The binder, a nanobody, covers a surface of an Immunity protein 35 domain-containing protein from Bacillales that is made largely of loops, with parts of helices and strands. Hydrophobic side chains lie among acidic ones there. All structures and outcomes here are computed, and none comes from a binding experiment.

Target sequence: MKLSRERAEQLALEYVNKDRNENFKLELIGVGISRIYPKYWAATFEVRTSQGDILEGPLLILVDDDLEKAMSLEEAVESHIANRDK

Starting nanobody: EVQLLESGGGEVQPGGSLRLSCAASGFTFSSYYMHWYRQAPGKQREWVSTIYASGGRKYAESVKGRFTISRDNAKNTLYLQMSSLRAEDTAVYYCARFDRSRRLVLVWGQGTLVTVKP

Folding the sequences together gives this model.
């Protein structure tokens, strides 16, 4: 991995804050190397109400170490399809 | 396309009851967490209640014990049973679905107005 954990965390945070509104909160709970996609960092967020209750299941944001780019799990799957490397 | 259409709002006296409905289409309703939010005039939207895909339910402290969220997956319909209504419950009520995959935003219906007269 060429990205540090801290840099991968920063990219994931920038991604989730891009178009957010005030109707929910995201709390980072972990960053590590994906066991399924070892060239990706995996950042896990809890999605909560303003009262701290869980609003949705955990949100997974992937960071491609080569591209230095954060994306949703669905975007990562679409990227692998488009690249024919899957 | 995703559509959420709220209904059942109206005017009610304090202590009264209303049942709100949300007709959902354009997605697999049963697999999504569904939410109620409300917005009083001049205030920010606030979370009211959530029902999980598994059926678990959560409520804001201000409505706990007075409101009941439910769903009918066969009819693609979300409900909010409101009782013991108070003036501070006056708001436009929205049902919402979370966009889990792309934009990290809630998708909203048009809203239904609930007015609790003094």
């Amino acid at each position: 991995m060429k990205l540090s954990r801290e840099r991968a965390e920063q990219l994931a945070l920038e991604y989730v804050n891009k178009d957010r509104n005030e109707n929910f909160k995201l709390e980072l709970i972990g960053v590590g190397i994906s066991r399924i996609y070892p060239k990706y960092w995996a950042a896990t967020f809890e999605v909560r109400t303003s009262q701290g209750d869980i609003l949705e299941g955990p949100l997974l944001i992937l960071v491609d170490d080569d591209l230095e780019k954060a994306m949703s799990l669905e975007e990562a799957v679409e990227s692998h399809i488009a690249n024919r490397d899957k | 396309e995703v559509q959420l259409l709220e209904s059942g709002g109206g005017e009610v006296q304090p202590g009264g009851s209303l049942r709100l409905s949300c007709a959902a289409s354009g997605f697999t309703f049963s697999s999504y967490y569904m939410h109620w939010y409300r917005q009083a005039p001049g205030k920010q939207r606030e979370w009211v209640s959530t029902i999980y895909a598994s059926g678990g339910r959560k409520y804001a402290e201000s409505v706990k014990g007075r409101f009941t969220i439910s769903r009918d997956n066969a009819k693609n319909t979300l409900y909010l049973q409101m009782s013991s209504l108070r003036a501070e419950d006056t708001a436009v009520y929205y049902c919402a679905r979370f966009d889990r995959s792309r934009r990290l935003v809630l998708v909203w219906g048009q809203g239904t107005l609930v007015t609790v007269k003094p």

Numbering runs sequentially along each chain, without an antibody scheme. Each trial mutates the reference, the best design so far, beginning with the starting nanobody.

What happens with asparagine in place of Ser101, a CDR3 residue whose backbone hydrogen-bonds to target Ser72?

Result: The mutation is expected to reduce affinity greatly. No reliable binding pose emerges, perhaps because there is little room for a larger side chain.

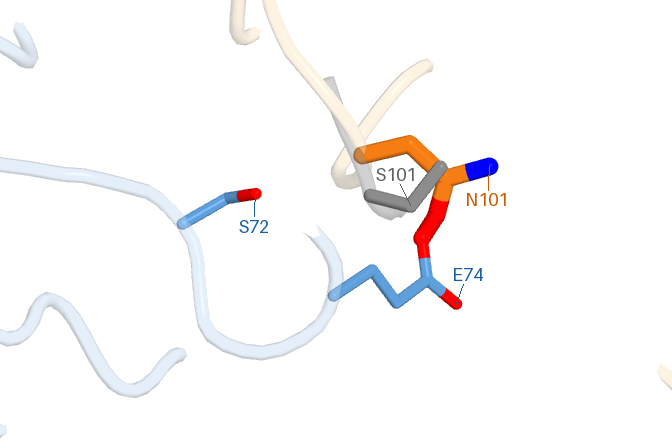
Asparagine (orange, new) in place of Ser101 (gray, old), with target Ser72 and Glu74 in blue. Here and below, any dashes link polar atoms that lie close in one sampled model; a bond that most other predictions lack is treated as absent in the text.

Leu106 in CDR3 rests against target Phe24. How does asparagine fare in its place?

Result: A large loss of affinity is expected, and the binder cannot be placed with confidence. A polar amide is probably a poor substitute for leucine against an aromatic ring.

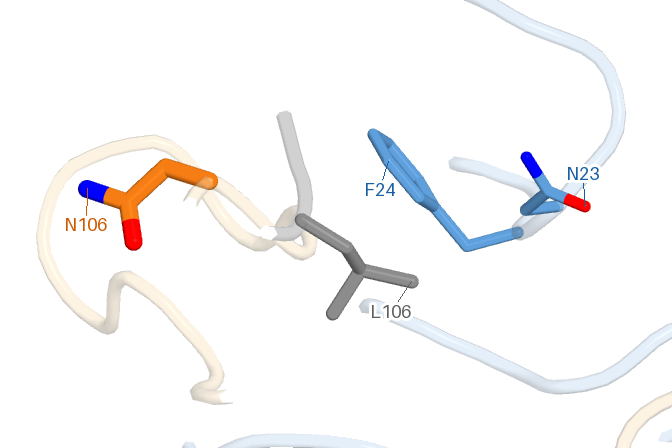
Asparagine in place of Leu106, overlaid on the reference pose, with target Asn23 and Phe24.

What about glycine in place of Ser101, the backbone partner of target Ser72?

Result: This is expected to enhance affinity, and Gly101 joins the reference. The hydrogen bond goes, and glycine only grazes target Tyr15, Ser72 and Glu74. Together with the asparagine trial, this suggests a position that favors small size or a flexible backbone.

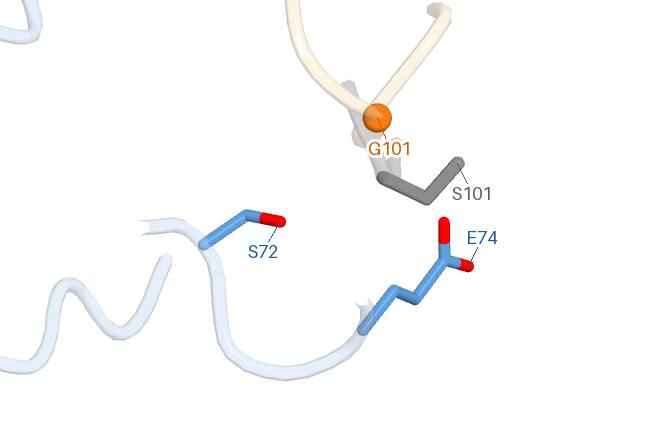
Glycine in place of Ser101, with target Ser72 and Glu74.

In CDR3, Arg103 forms a salt bridge with target Asp19, while Leu104 nestles against target Tyr15, Val16 and Leu59. What does glycine in place of both do?

Result: Predicted affinity falls sharply, leaving no dependable pose. Lost charge pairing, lost hydrophobic packing or a floppier loop could each contribute.

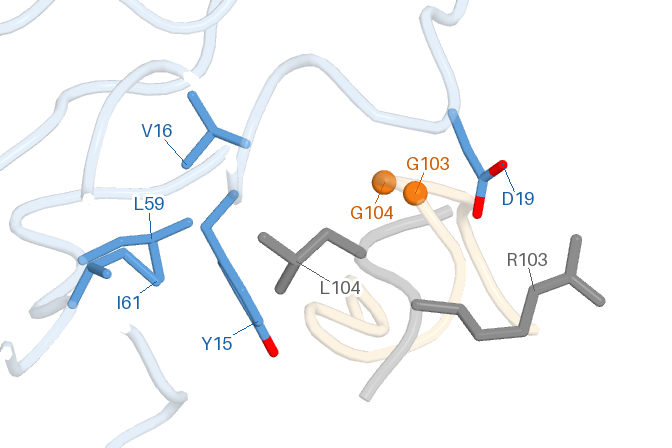
Glycines in place of Arg103 and Leu104, with target Tyr15, Val16, Asp19 and Leu59.

Phe98 in CDR3 contacts target Phe24, Val47 and Glu56. What follows from histidine in its place?

Result: Histidine is expected to reduce affinity markedly, and the pose becomes uncertain. Its smaller, more polar ring likely suits this partly hydrophobic patch less well.

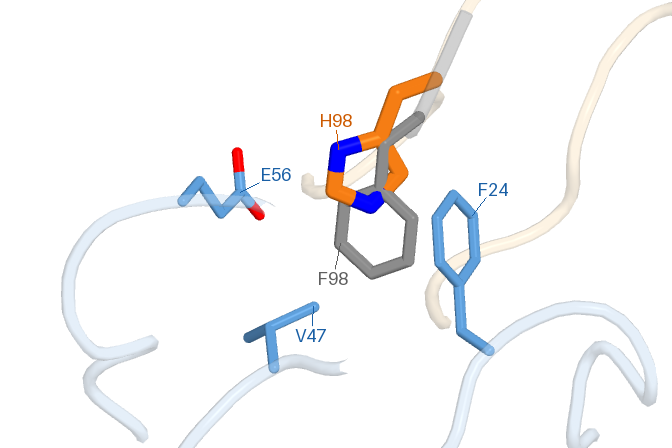
Histidine in place of Phe98, with target Phe24, Val47 and Glu56.

Arg100 in CDR3 makes a salt bridge with target Glu56 and hydrogen-bonds to the backbone of target Gly57 and Pro58. How does leucine compare?

Result: Lower affinity is expected. Leucine lies against target Leu59, and binder Phe98 picks up target Leu55, but this packing apparently does not repay the lost polar bonds.

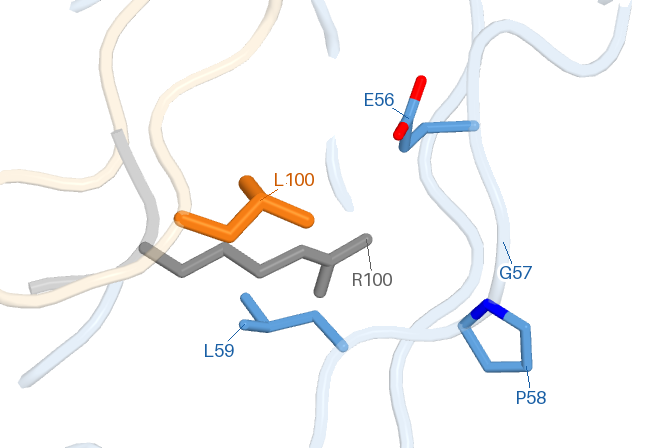
Leucine in place of Arg100, with target Glu56, Gly57, Pro58 and Leu59.

What happens with aspartate in place of Gly101, which brushes target Tyr15, Ser72 and Glu74?

Result: The mutation is expected to reduce affinity severely, with no trustworthy pose. Like asparagine, aspartate may be too large here, and it may also repel target Glu74.

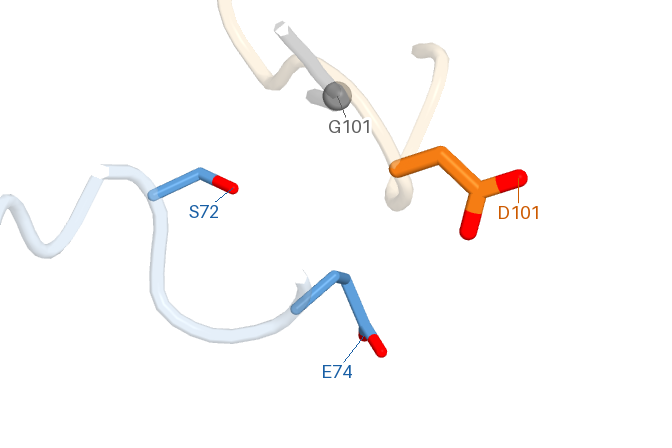
Aspartate in place of Gly101, with target Ser72 and Glu74.

And aspartate in place of Leu104, which sits against target Tyr15, Val16 and Leu59?

Result: Binding is predicted to be far weaker, and the pose is unresolved. Burying a charge among these hydrophobic side chains is probably costly.

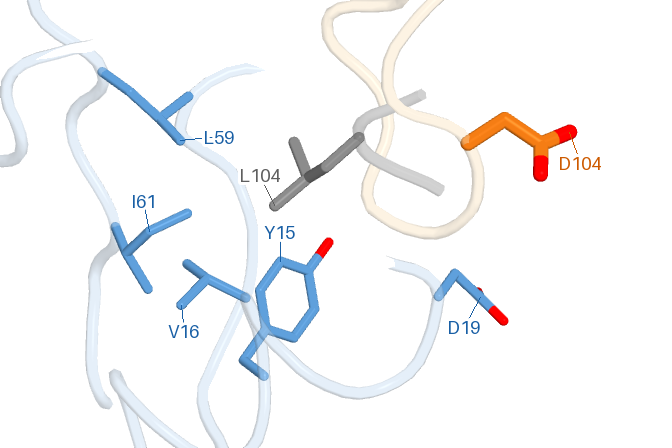
Aspartate in place of Leu104, overlaid on the reference pose, with target Tyr15, Val16 and Leu59.

Tyr52 in CDR2 hydrogen-bonds to the backbone of target Ile54. Arg102 in CDR3 bonds through its backbone to target Tyr15 and forms salt bridges with target Glu75 and Glu78. What do arginine in place of Tyr52 and lysine in place of Arg102 do together?

Result: The pair is expected to enhance affinity, and both enter the reference. Arg52 finds no lasting partner. Lys102 lacks the salt bridges but lies against target Glu75, its backbone bonding to target Tyr15 and Lys18. In the framework, Trp47 trades target Gln51 for Asp53, and Glu61 loses its bond to that glutamine. These contacts do not clearly explain the gain, and neither mutation can take sole credit.

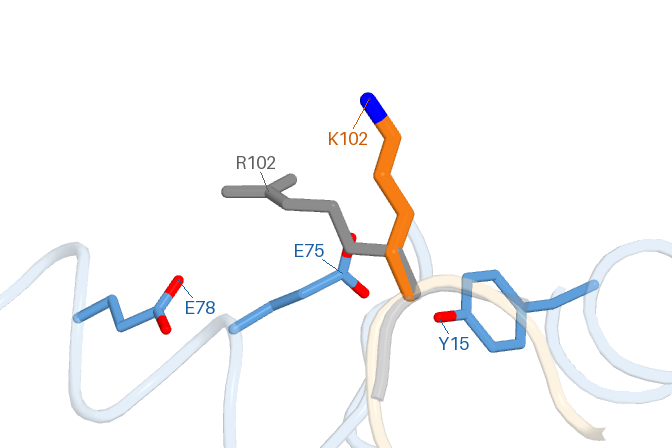
Lysine in place of Arg102, with target Tyr15, Glu75 and Glu78.

Binder Phe98 meets target Phe24, Val47 and Glu56, while binder Arg100 engages the target from Glu56 to Leu59. What if asparagine takes the place of each?

Result: A steep drop in affinity is expected, with no clear pose. Short amides presumably replace neither the ring's packing nor arginine's reach and charge.

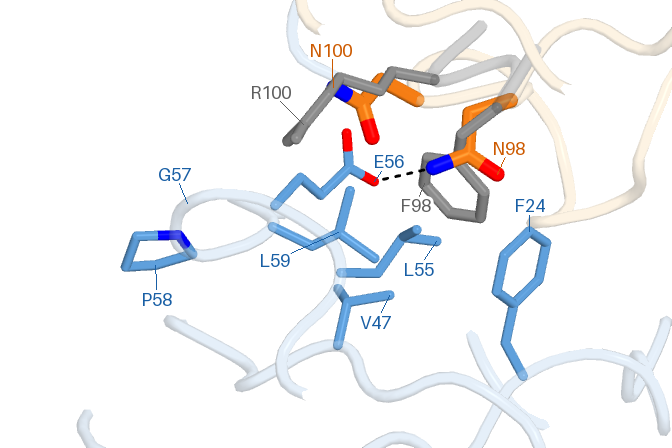
Asparagines in place of Phe98 and Arg100, with target Phe24, Val47 and Leu55 through Leu59.

Binder Arg100 pairs with target Glu56, and binder Leu104 covers target Tyr15, Val16 and Leu59. How do leucine in place of Arg100 and valine in place of Leu104 fare?

Result: Together they are expected to reduce affinity greatly. Both touch target Leu59, and Val104 meets target Phe24 instead of Tyr15 and Val16. Valine's shorter reach may compound the loss of arginine's polar bonds.

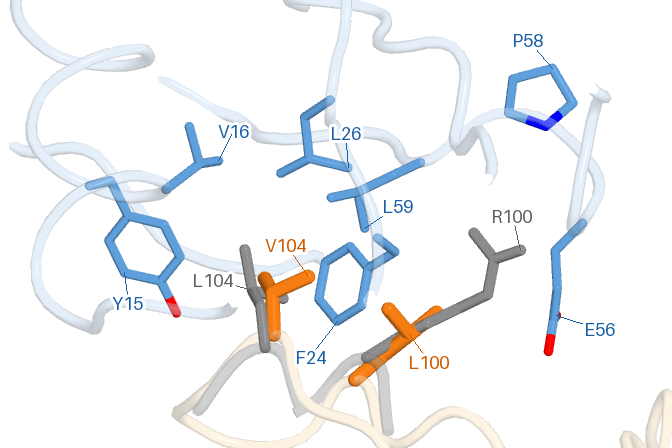
Leucine in place of Arg100 and valine in place of Leu104, with target Tyr15, Phe24, Glu56 and Leu59.

Asp99 in CDR3 lies close to target Glu74, another acidic residue. What does asparagine in its place do?

Result: Enhanced affinity is expected, so the reference takes on Asn99. It makes no persistent target contact, suggesting that the benefit comes from removing charge repulsion.

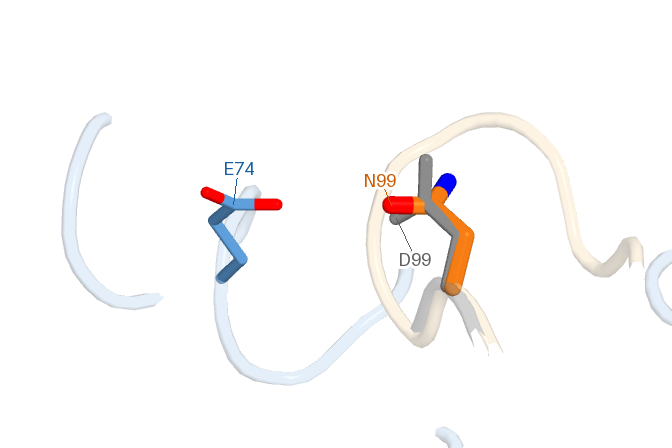
Asparagine in place of Asp99, with target Glu74.

Tyr33 in CDR1 leans on target Leu55 and Glu56, and binder Phe98 on target Phe24, Val47 and Glu56. What about phenylalanine in place of Tyr33 with arginine in place of Phe98?

Result: Predicted affinity is much lower, and no convincing pose is found. A charge on the hydrophobic patch is a plausible cause, though removing the tyrosine hydroxyl may also matter.

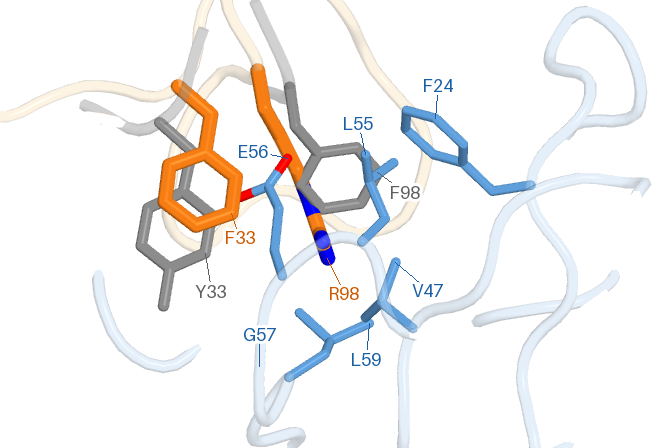
Phenylalanine in place of Tyr33 and arginine in place of Phe98, with target Phe24, Val47, Leu55 and Glu56.

Binder Leu104 still covers target Tyr15, Val16 and Leu59, and its backbone now hydrogen-bonds to target Asp19. How does aspartate fare in this setting?

Result: Again it is expected to reduce affinity sharply, leaving the pose in doubt. The intervening mutations seem to make a buried charge no more welcome.

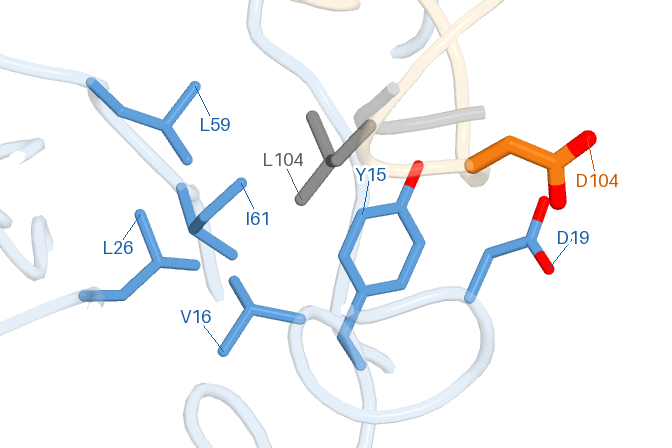
Aspartate in place of Leu104, with target Tyr15, Val16, Asp19 and Leu59.

Lys58 in CDR2 skims target Ile54, while binder Lys102 contacts target Tyr15, Lys18 and Glu75. What follows from valine in place of Lys58 and glutamine in place of Lys102?

Result: Far weaker binding is predicted, without a reliable pose. Removing positive charges may lessen attraction to this acidic surface, but each mutation's share is unknown.

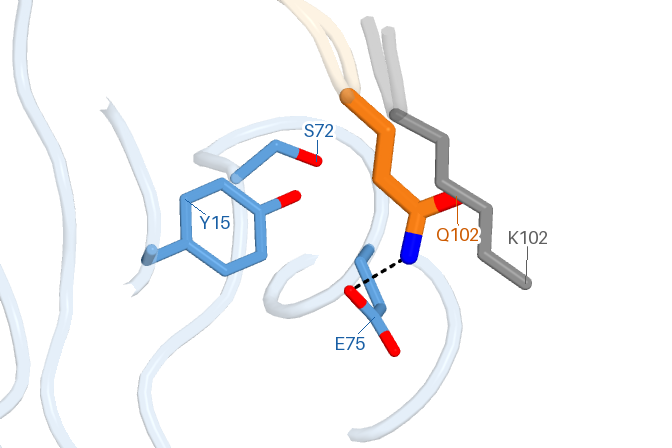
Glutamine in place of Lys102, with target Tyr15, Ser72 and Glu75.

What happens with arginine in place of Lys102, beside target Tyr15, Lys18 and Glu75, and proline in place of Leu104, beside target Tyr15, Val16, Asp19 and Leu59?

Result: The combination is expected to reduce affinity. Arg102 gains a salt bridge to target Glu75 but loses the bond to target Lys18. Pro104 keeps only target Leu59 and has no backbone NH to offer target Asp19. The losses probably outweigh the new bridge.

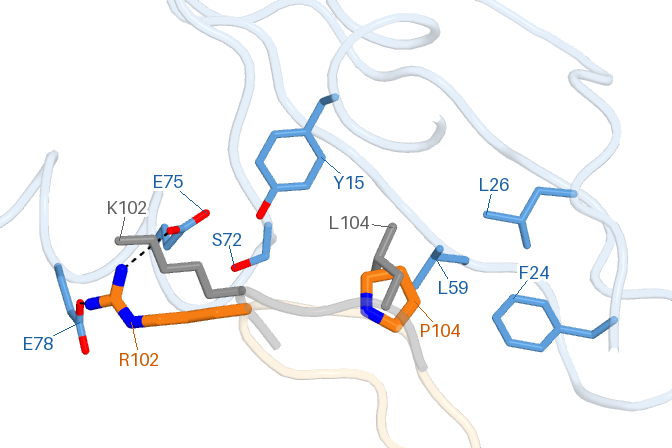
Arginine in place of Lys102 and proline in place of Leu104, with target Tyr15, Leu59 and Glu75.

Binder Arg52 has no stable target partner, and Val105 in CDR3 lightly touches target Asn21 and Phe24. What do phenylalanine in place of Arg52 and lysine in place of Val105 do?

Result: Affinity is expected to stay about level, and the reference stands. Phe52 also lacks a steady partner, Lys105 just reaches target Phe24, and binder Leu104 shifts its packing from target Tyr15 to Asp19. Both mutated positions appear peripheral.

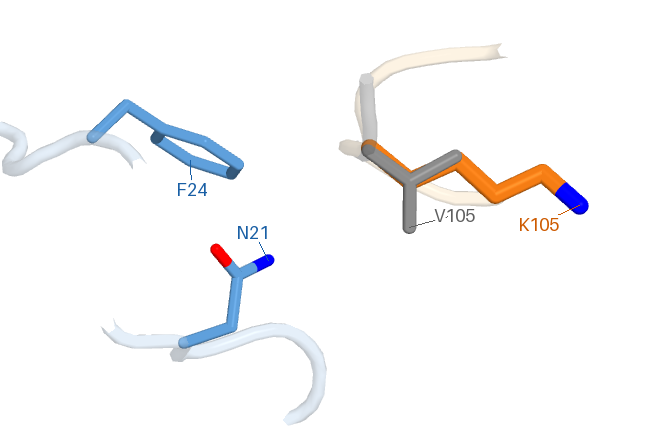
Lysine in place of Val105, with target Asn21 and Phe24.

Binder Lys102 rests on target Glu75 and bonds through its backbone to target Tyr15 and Lys18. How does tyrosine fare in its place?

Result: Reduced affinity is expected. Tyr102 keeps target Tyr15 and Glu75 but loses Lys18. Contacts also shift elsewhere: binder Gln44 gains a hydrogen bond to target Glu22, while binder Arg100 loses target Leu59. A positive charge likely suits this acidic neighborhood better than a neutral ring.

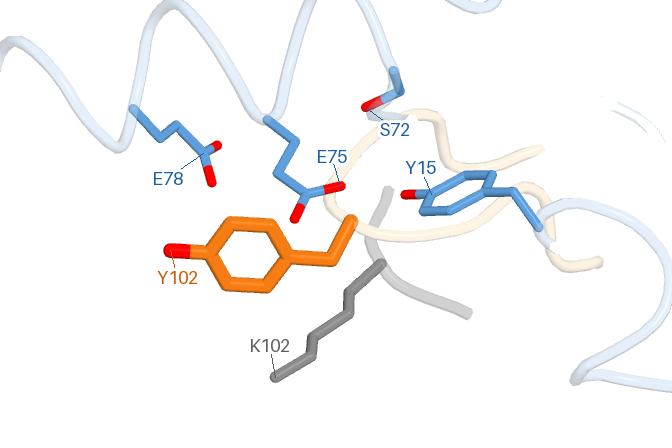
Tyrosine in place of Lys102, with target Tyr15, Ser72, Glu75 and Glu78.

The best design overall carries arginine in place of Tyr52, asparagine in place of Asp99, glycine in place of Ser101 and lysine in place of Arg102. It is predicted to bind far more strongly than the start, with a confidently modelled interface.

Final nanobody: EVQLLESGGGEVQPGGSLRLSCAASGFTFSSYYMHWYRQAPGKQREWVSTIRASGGRKYAESVKGRFTISRDNAKNTLYLQMSSLRAEDTAVYYCARFNRGKRLVLVWGQGTLVTVKP

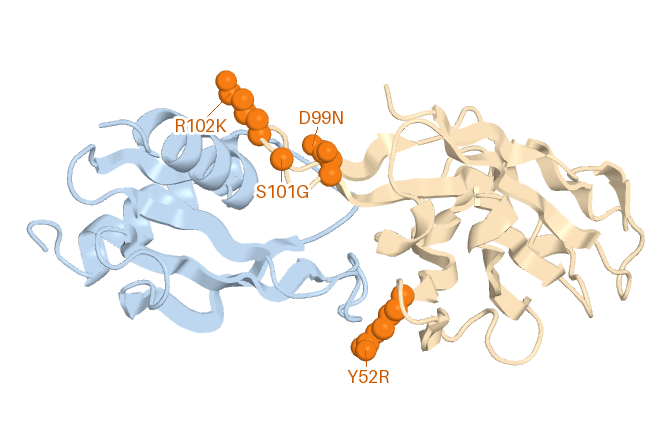
The final complex, with the target pale blue, the binder pale orange and side chains that differ from the start as orange spheres.

Against this target, the predictions favor a CDR3 with hydrophobic anchors: Phe98 on target Phe24 and Val47, Leu104 on target Tyr15, Val16 and Leu59, and Leu106 on target Phe24. Between them, they favor Arg100 pairing with target Glu56, a neutral residue at 99, glycine at 101 and a positive residue such as lysine at 102. Further support comes from binder Tyr33 and His35 on target Leu55 and Glu56, binder Tyr37 and Trp108 on target Asn23, and binder Trp47 on target Thr49 and Asp53, though no trial isolates these. Binder positions 52 and 105 look more tolerant. The predictions disfavor polar or shortened anchors, loss of the arginine at 100, larger side chains at 101 and negative charge near target Glu74.